Q: The target is a protein adenylyltransferase, possibly just one domain of it: MITLEDARRVIREHFDELRKLYGVKDIEIFGSYARNEQRTDSDLDLLVEFEQPVGLLTISMLQVHLSELLGVEVDVVPKNSLRKELWDEVSREAVKV

The starting binder is a nanobody, numbered sequentially rather than by an antibody scheme: QVQLVESGGGLVQAGGSLRLSCAASGYTSSIKMMGWFRQAPGKEREGVAAMNLSNGRTLYADSVKGRFTISRDKGKNTVYLQMDSLKPEDTATYYCAAFLILGRGSGDIQWGQGTQVTVSS

Structure prediction before any mutation:
Amino acid sequence: MITLEDARRVIREHFDELRKLYGVKDIEIFGSYARNEQRTDSDLDLLVEFEQPVGLLTISMLQVHLSELLGVEVDVVPKNSLRKELWDEVSREAVKV
Amino acid sequence: QVQLVESGGGLVQAGGSLRLSCAASGYTSSIKMMGWFRQAPGKEREGVAAMNLSNGRTLYADSVKGRFTISRDKGKNTVYLQMDSLKPEDTATYYCAAFLILGRGSGDIQWGQGTQVTVSS
Repeated sequence: MITLEDARRVIREHFDELRKLYGVKDIEIFGSYARNEQRTDSDLDLLVEFEQPVGLLTISMLQVHLSELLGVEVDVVPKNSLRKELWDEVSREAVKV
Repeated sequence: QVQLVESGGGLVQAGGSLRLSCAASGYTSSIKMMGWFRQAPGKEREGVAAMNLSNGRTLYADSVKGRFTISRDKGKNTVYLQMDSLKPEDTATYYCAAFLILGRGSGDIQWGQGTQVTVSS
């Protein structure tokens, strides 16, 4: 089971590639990993800002790529798709990569 | 290296059907997803359908859901796009794409040459 800091390190090591392939501008971790409450089967929840709007296929490729790098299931939420009722909660707990 | 060979494009009347094929060859064990993108003149390339090859999950753009079906040959890295109930707005160049994860976790996207689909009203 990886830690928040393990996930941050691996994502940083590959960040230039993620930008090149998927247009990633910024990544934050939220959810159980950000609270250090993750279980073995917990998804790694990422809030991702993109340089340009992206479609579902690009998001799916990013999820698969990060899941392969990290050995955990990754869930990508585009920052501009975050529902407004969740903004305050997610913003308070999100940890910058 | 991975090579993609596309086939099946053409001209069809509205309401008709076409089946696109994309065969991957070369170092295919690295392929994690295969799918289809399309681009109409003056528009940005958009994702149409994709399949995760490790677990079989499929994704579709809302504009084609219920009309298009992505499938694959077992034991081969060939995917198909069955396109039914075609509309003039489906007219585009369709590109096969393969998403690879290489050694040390680096990613790569390989593209086919594209095949034209034209739907006449």

Where does it sit?

A: On a helical surface, where the target's hydrophobic Leu57, Met61 and Val64 lie alongside polar His65, Glu68 and Glu17. All structures and binding effects here are computed, not measured. Each trial alters the parent sequence, meaning the best design so far.

Q: In the binder's CDR3, Phe99 rests against target Tyr22, Met61, Val64 and His65, Ser106 grazes Glu17 and His65, and Gly107's backbone hydrogen-bonds to Glu17. How does Phe99Tyr + Ser106Ile + Gly107Ile affect recognition?

A: Predicted recognition suffers badly, and no reliable binding position emerges. A hydroxyl may be unwelcome in a largely hydrophobic contact, or the isoleucines may crowd the loop.

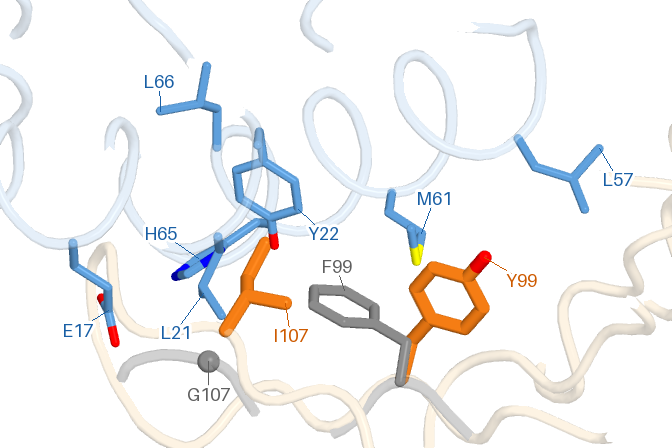
Phe99Tyr + Gly107Ile overlaid near target Glu17, Tyr22 and Met61, with old side chains gray, new ones orange and target residues blue. The close-ups each come from a single predicted structure, whose polar contacts are dashed; the text goes by what most predictions agree on, which may be fewer bonds.

Q: Binder Leu59 in CDR2 touches target Leu57, and Ile101 in CDR3 touches target His65 and Glu68. What's Leu59Met + Phe99Gln + Ile101Gly likely to do to binding?

A: Likely diminish it greatly; the predicted placement is uncertain. Losing both the ring and the isoleucine probably strips CDR3 of hydrophobic packing.

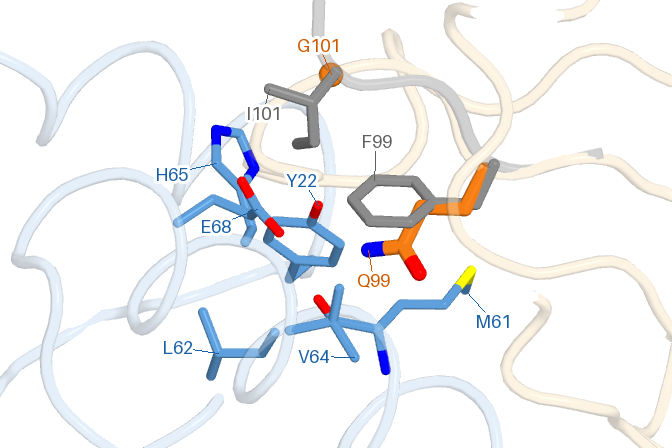
Phe99Gln + Ile101Gly overlaid near target Tyr22, Met61 and His65.

Q: Binder Met33 in CDR1 lies against target Ser60, Met61 and Val64. Would Met33Tyr + Phe99Ile + Ile101Gln mature affinity?

A: No, predicted affinity erodes sharply, leaving no convincing complex. Reshaping these central side chains together may spoil their fit against the helix.

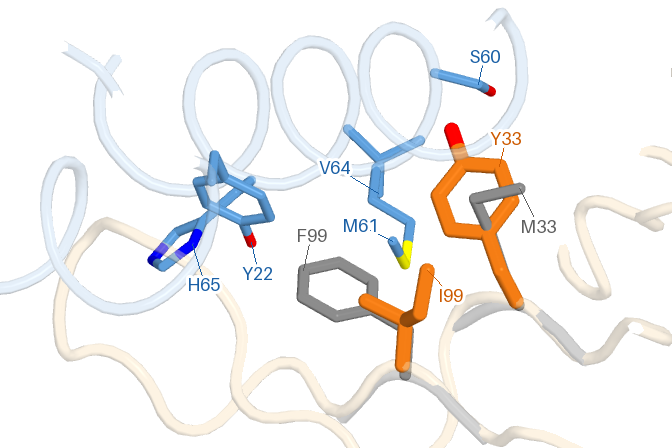
Met33Tyr + Phe99Ile overlaid near target Ser60, Met61 and Val64.

Q: In CDR3, Leu100 makes no lasting contact, while Gly105's backbone hydrogen-bonds to target His65. What happens to recognition with Leu100Gly + Gly105Pro + Gly107Ala?

A: It suffers greatly in the prediction, with no settled position. Proline restricts the backbone and lacks an amide hydrogen, so the loop may lose a shape its glycines allow.

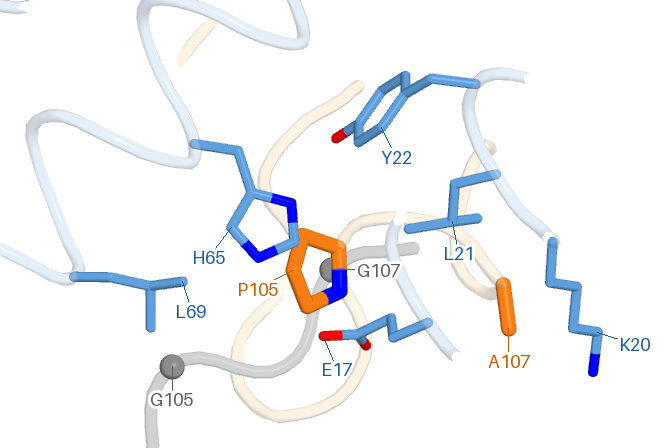
Gly105Pro + Gly107Ala overlaid near target Glu17 and His65.

Q: What should Leu59Val + Ile101Thr + Gly107Ser do, changing the residues that meet target Leu57, His65, Glu68 and Glu17?

A: Modelled binding drops steeply, and the interface becomes uncertain. Valine and threonine offer less hydrophobic surface, and serine may constrain the loop.

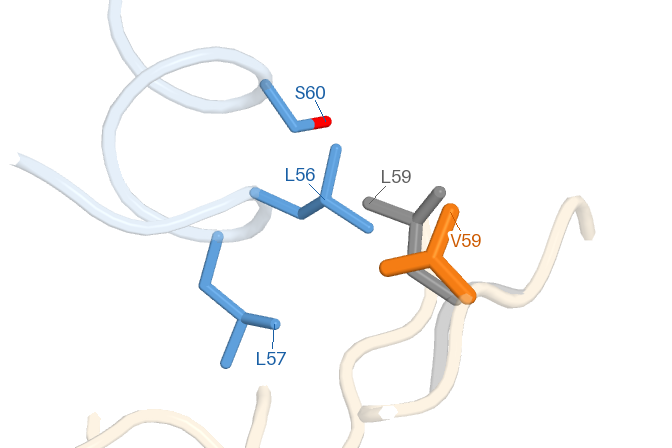
Leu59Val overlaid near target Leu56, Leu57 and Ser60.

Q: Asn52 in CDR2 only brushes target Val64, and Ile109 in CDR3 leans on target Met61. Would Asn52Phe + Ile101Leu + Ile109Lys be affinity-maturing?

A: Yes, it matures predicted affinity and becomes the parent sequence. Phe52 covers target Ser60 and Val64, Leu101 adds target Met61 to that position's contacts, and Lys109 hydrogen-bonds to the backbone of target Leu21. Binder Lys32 also reaches Met61, though Met33 leaves Ser60 and Val64, and Phe99 leaves Val64. The aromatic packing and new bond plausibly outweigh those losses, but no substitution can be credited alone.

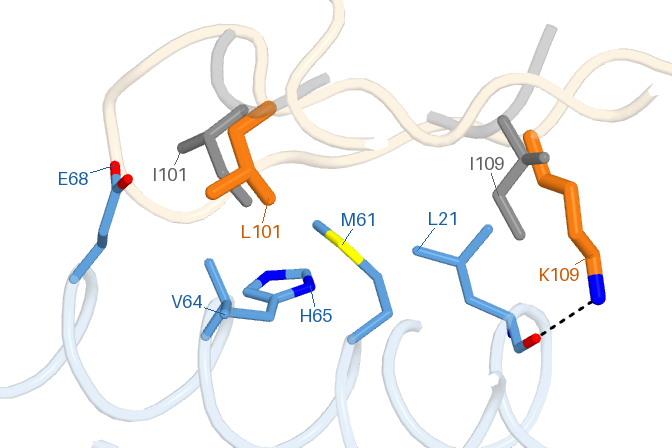
Ile101Leu + Ile109Lys with target Leu21, Met61, His65 and Glu68.

Q: Arg104 in CDR3 skims target His14. How is recognition affected by Arg104Ile + Ser106Gly + Gly107Asn, which also alters the stretch beside target Glu17?

A: It is predicted to suffer severely, without a dependable arrangement. Moving the glycine and removing a positive charge near an acidic surface could both hurt.

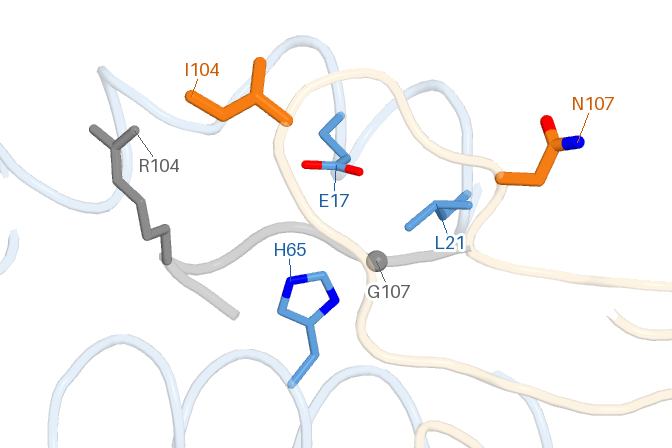
Arg104Ile + Gly107Asn overlaid near target Glu17, Leu21 and His65.

Q: Binder Met33 now touches target Leu57 and Met61, while Asn55 and Arg57 in CDR2 have no stable contacts. What's Met33Ala + Asn55Ser + Arg57Lys likely to do?

A: Enhance predicted binding greatly, making this the new parent sequence. The binder shifts: Ala33 just grazes target Met61, Ser55 hydrogen-bonds to target Glu68, and Lys57 lies against target Val64. Binder Ala50 and Phe52 gain Met61, and Phe52 also gains His65. Binder Phe37 and Ala50 release target Leu57, and Lys32 releases Met61. Trimming the methionine may let CDR2 settle onto the helix, though its contribution is not isolated.

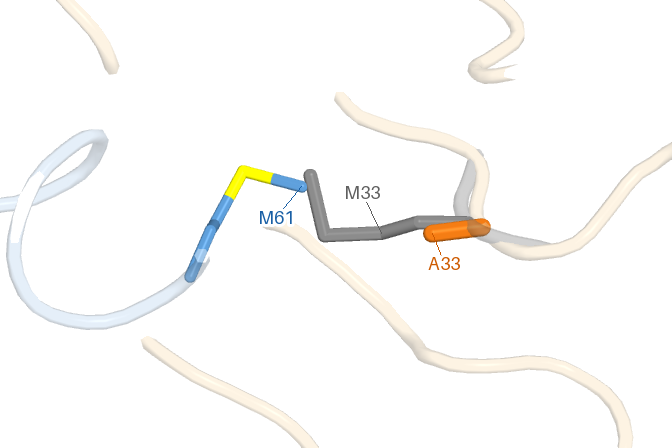
Met33Ala beside target Met61, with the old binder superimposed on the new pose.

Q: Besides that Ser55 bond, binder Ser106 now hydrogen-bonds to target Asp16, and Asp108 brushes target Lys20 and Leu21. Does Ser55Arg + Ser106Phe + Asp108Asn mature affinity?

A: No, computed affinity erodes heavily, and placement is unreliable. Bulky replacements probably cannot reproduce the serines' close bonds to carboxylates.

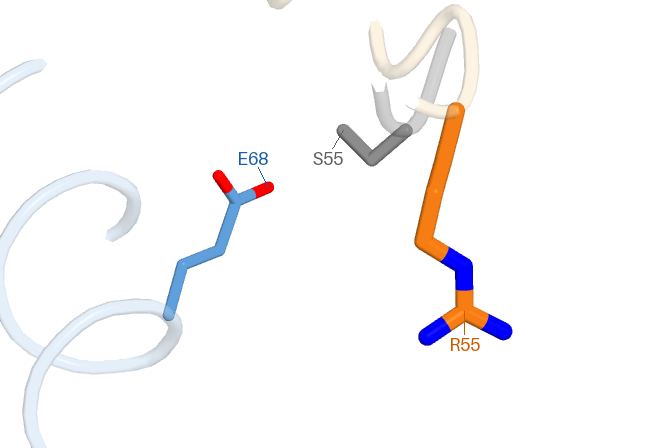
Ser55Arg overlaid near target Glu68.

Q: Lys32 in CDR1 forms a salt bridge with target Glu68. Binder Leu59 now covers target Ser60, Met61 and Val64, while Gly107 skims Asp16, Glu17 and Lys20. How does recognition fare with Lys32Tyr + Leu59Ile + Gly107Thr?

A: Far worse in the model, which finds no clear position. Isoleucine and threonine both branch close to the backbone, which may disturb packing and loop shape.

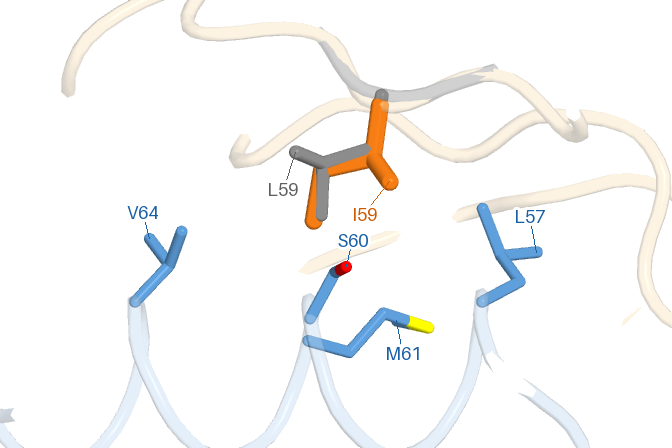
Leu59Ile overlaid near target Ser60, Met61 and Val64.

Q: Binder Arg104 now grazes target Glu13, and Asp108 remains peripheral. What's Lys32Tyr + Arg104Gly + Asp108Glu likely to do?

A: Likely nothing: predicted binding is about level, so the parent sequence stays. Tyr32 replaces the salt bridge with a hydrogen bond to target Glu68 and rests on His65. Gly104 has no steady partner, and Glu108 brushes target Leu21. Binder Leu101 gains Glu17, while Phe52 loses His65. These exchanges seem to balance, suggesting that tyrosine is not the previous trial's main problem.

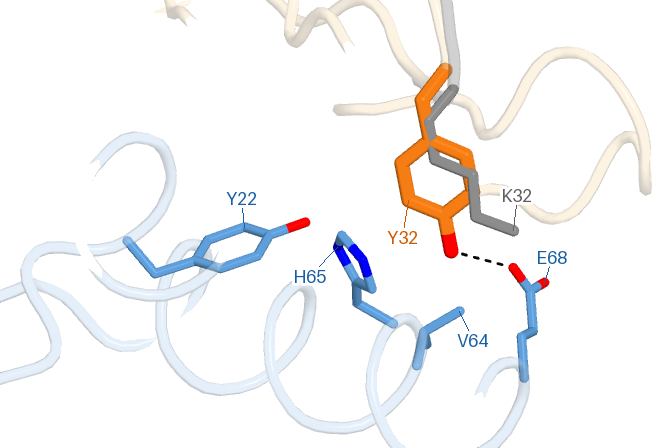
Lys32Tyr with target His65 and Glu68.

Q: Binder Phe52 spans target Met61, Val64 and His65, while Ser55 and Lys109 bond to Glu68 and Leu21. How does Phe52Asn + Ser55Asn + Lys109Ile affect recognition?

A: Predicted recognition suffers greatly, with no trustworthy complex. These are the starting residues, so the shifted interface apparently depends on the ring, those bonds, or both.

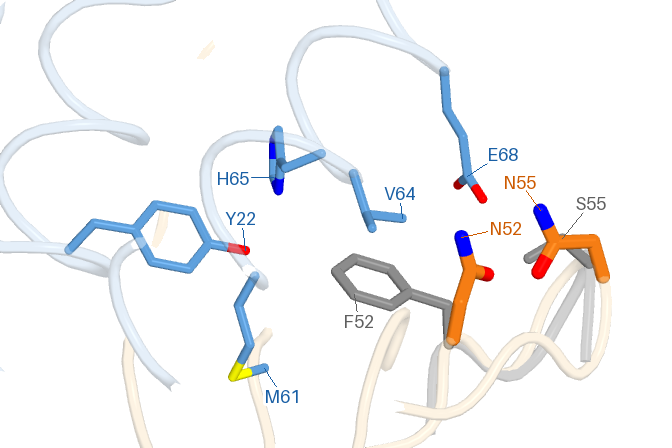
Phe52Asn + Ser55Asn overlaid near target Met61, Val64 and Glu68.

Q: Binder Gly105 now bonds backbone to backbone with target Glu17. What should Lys32Thr + Ser55Lys + Gly105Leu do, also changing both partners of target Glu68?

A: Diminish predicted binding greatly. Thr32 has no lasting contact, and Lys55 scarcely reaches Glu68. Leu105 keeps the backbone bond and meets target His14, while binder Leu101 gains Glu17 and Ser106 bonds to Lys20. Losing the hold on Glu68 probably outweighs these additions.

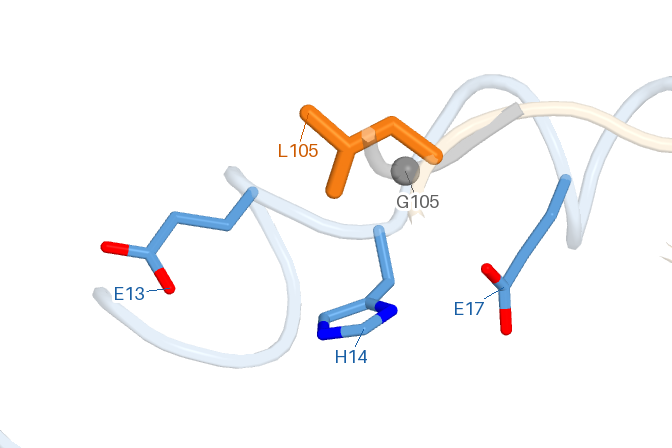
Gly105Leu with target Glu13, His14 and Glu17.

Q: Binder Phe52 and Leu59 share target Met61 and Val64, and Gly107 lies by Asp16. Would Phe52Leu + Leu59Gln + Gly107Lys mature affinity?

A: No, expected affinity falls sharply, and the new contacts are uncertain. A smaller leucine and a polar glutamine likely cover the hydrophobic patch poorly.

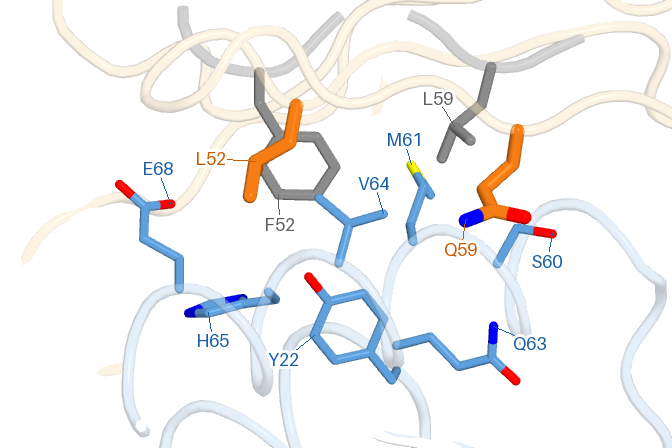
Phe52Leu + Leu59Gln with target Ser60, Met61 and Val64.

Q: And recognition with Phe52Leu + Ser106Asn + Lys109Ser, changing that ring and the partners of target Asp16 and Leu21?

A: It suffers badly, with no secure position predicted. Ring loss is again a suspect, and serine may be too short to reach Leu21's backbone.

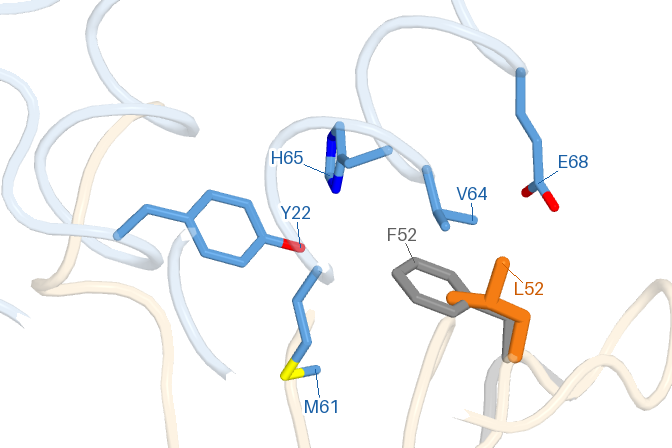
Phe52Leu overlaid near target Met61, Val64 and His65.

Q: What's Lys32Arg + Phe52Trp + Ser106Lys likely to do, enlarging the residues that face target Glu68, Met61 and Asp16?

A: Diminish predicted binding, plainly though not drastically. Trp52 keeps the ring's contacts, but Arg32 has no steady partner, and Ser55 loses its bond to Glu68. Lys106 merely rests against Asp16. Binder Leu101 gains Glu17 and Gly107's backbone bonds to Asp16, apparently too little to replace the lost polar bonds.

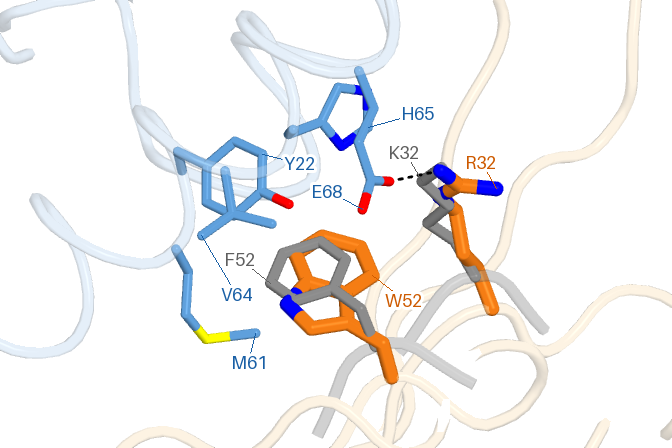
Lys32Arg + Phe52Trp with target Met61, His65 and Glu68.

Q: Binder Ala33 only grazes target Met61, which Phe52 covers, and Lys32 pairs with Glu68. Is Lys32Tyr + Ala33Ile + Phe52Gly affinity-maturing?

A: No, modelled affinity erodes severely, without a credible placement. Since Tyr32 is tolerated in another combination, the missing ring or renewed bulk at position 33 is the likelier cause.

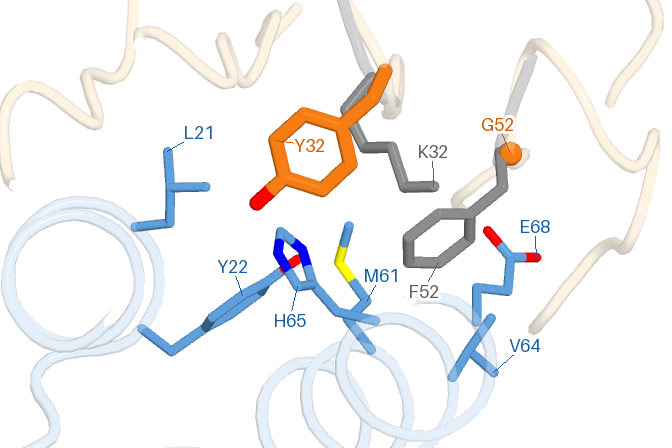
Lys32Tyr + Phe52Gly overlaid near target Met61, Val64 and Glu68.

Q: Which design is best overall?

A: The one carrying Met33Ala + Asn52Phe + Asn55Ser + Arg57Lys + Ile101Leu + Ile109Lys, with a confidently modelled interface and far better predicted binding than the start: QVQLVESGGGLVQAGGSLRLSCAASGYTSSIKAMGWFRQAPGKEREGVAAMFLSSGKTLYADSVKGRFTISRDKGKNTVYLQMDSLKPEDTATYYCAAFLLLGRGSGDKQWGQGTQVTVSS

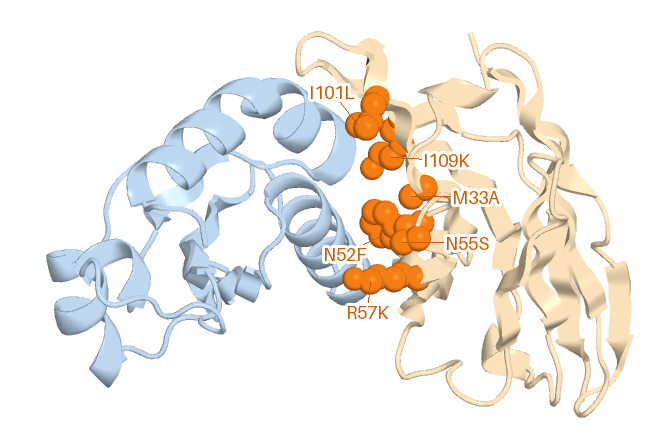
The final complex, with the target pale blue, the binder pale orange and substituted side chains as orange spheres.

Q: What does this target want from a binder?

A: The predictions favor a hydrophobic center with polar anchors. Binder Ala50, Phe52, Leu59 and Phe99 gather around target Met61, with Phe52, Lys57 and Leu59 covering Val64, and a small residue at binder position 33 apparently leaving room. At one edge, binder Lys32 and Ser55 donate bonds to target Glu68. At the other, Gly105's backbone, Ser106 and Lys109 bond to target Glu17, Asp16 and Leu21 respectively.

They disfavor removing the rings at binder positions 52 and 99, replacing Leu59, or abandoning target Glu68. Every variant replacing binder Gly107 also fares far worse, suggesting that the loop needs glycine there. Because the substitutions always come in groups, each of these preferences remains an inference.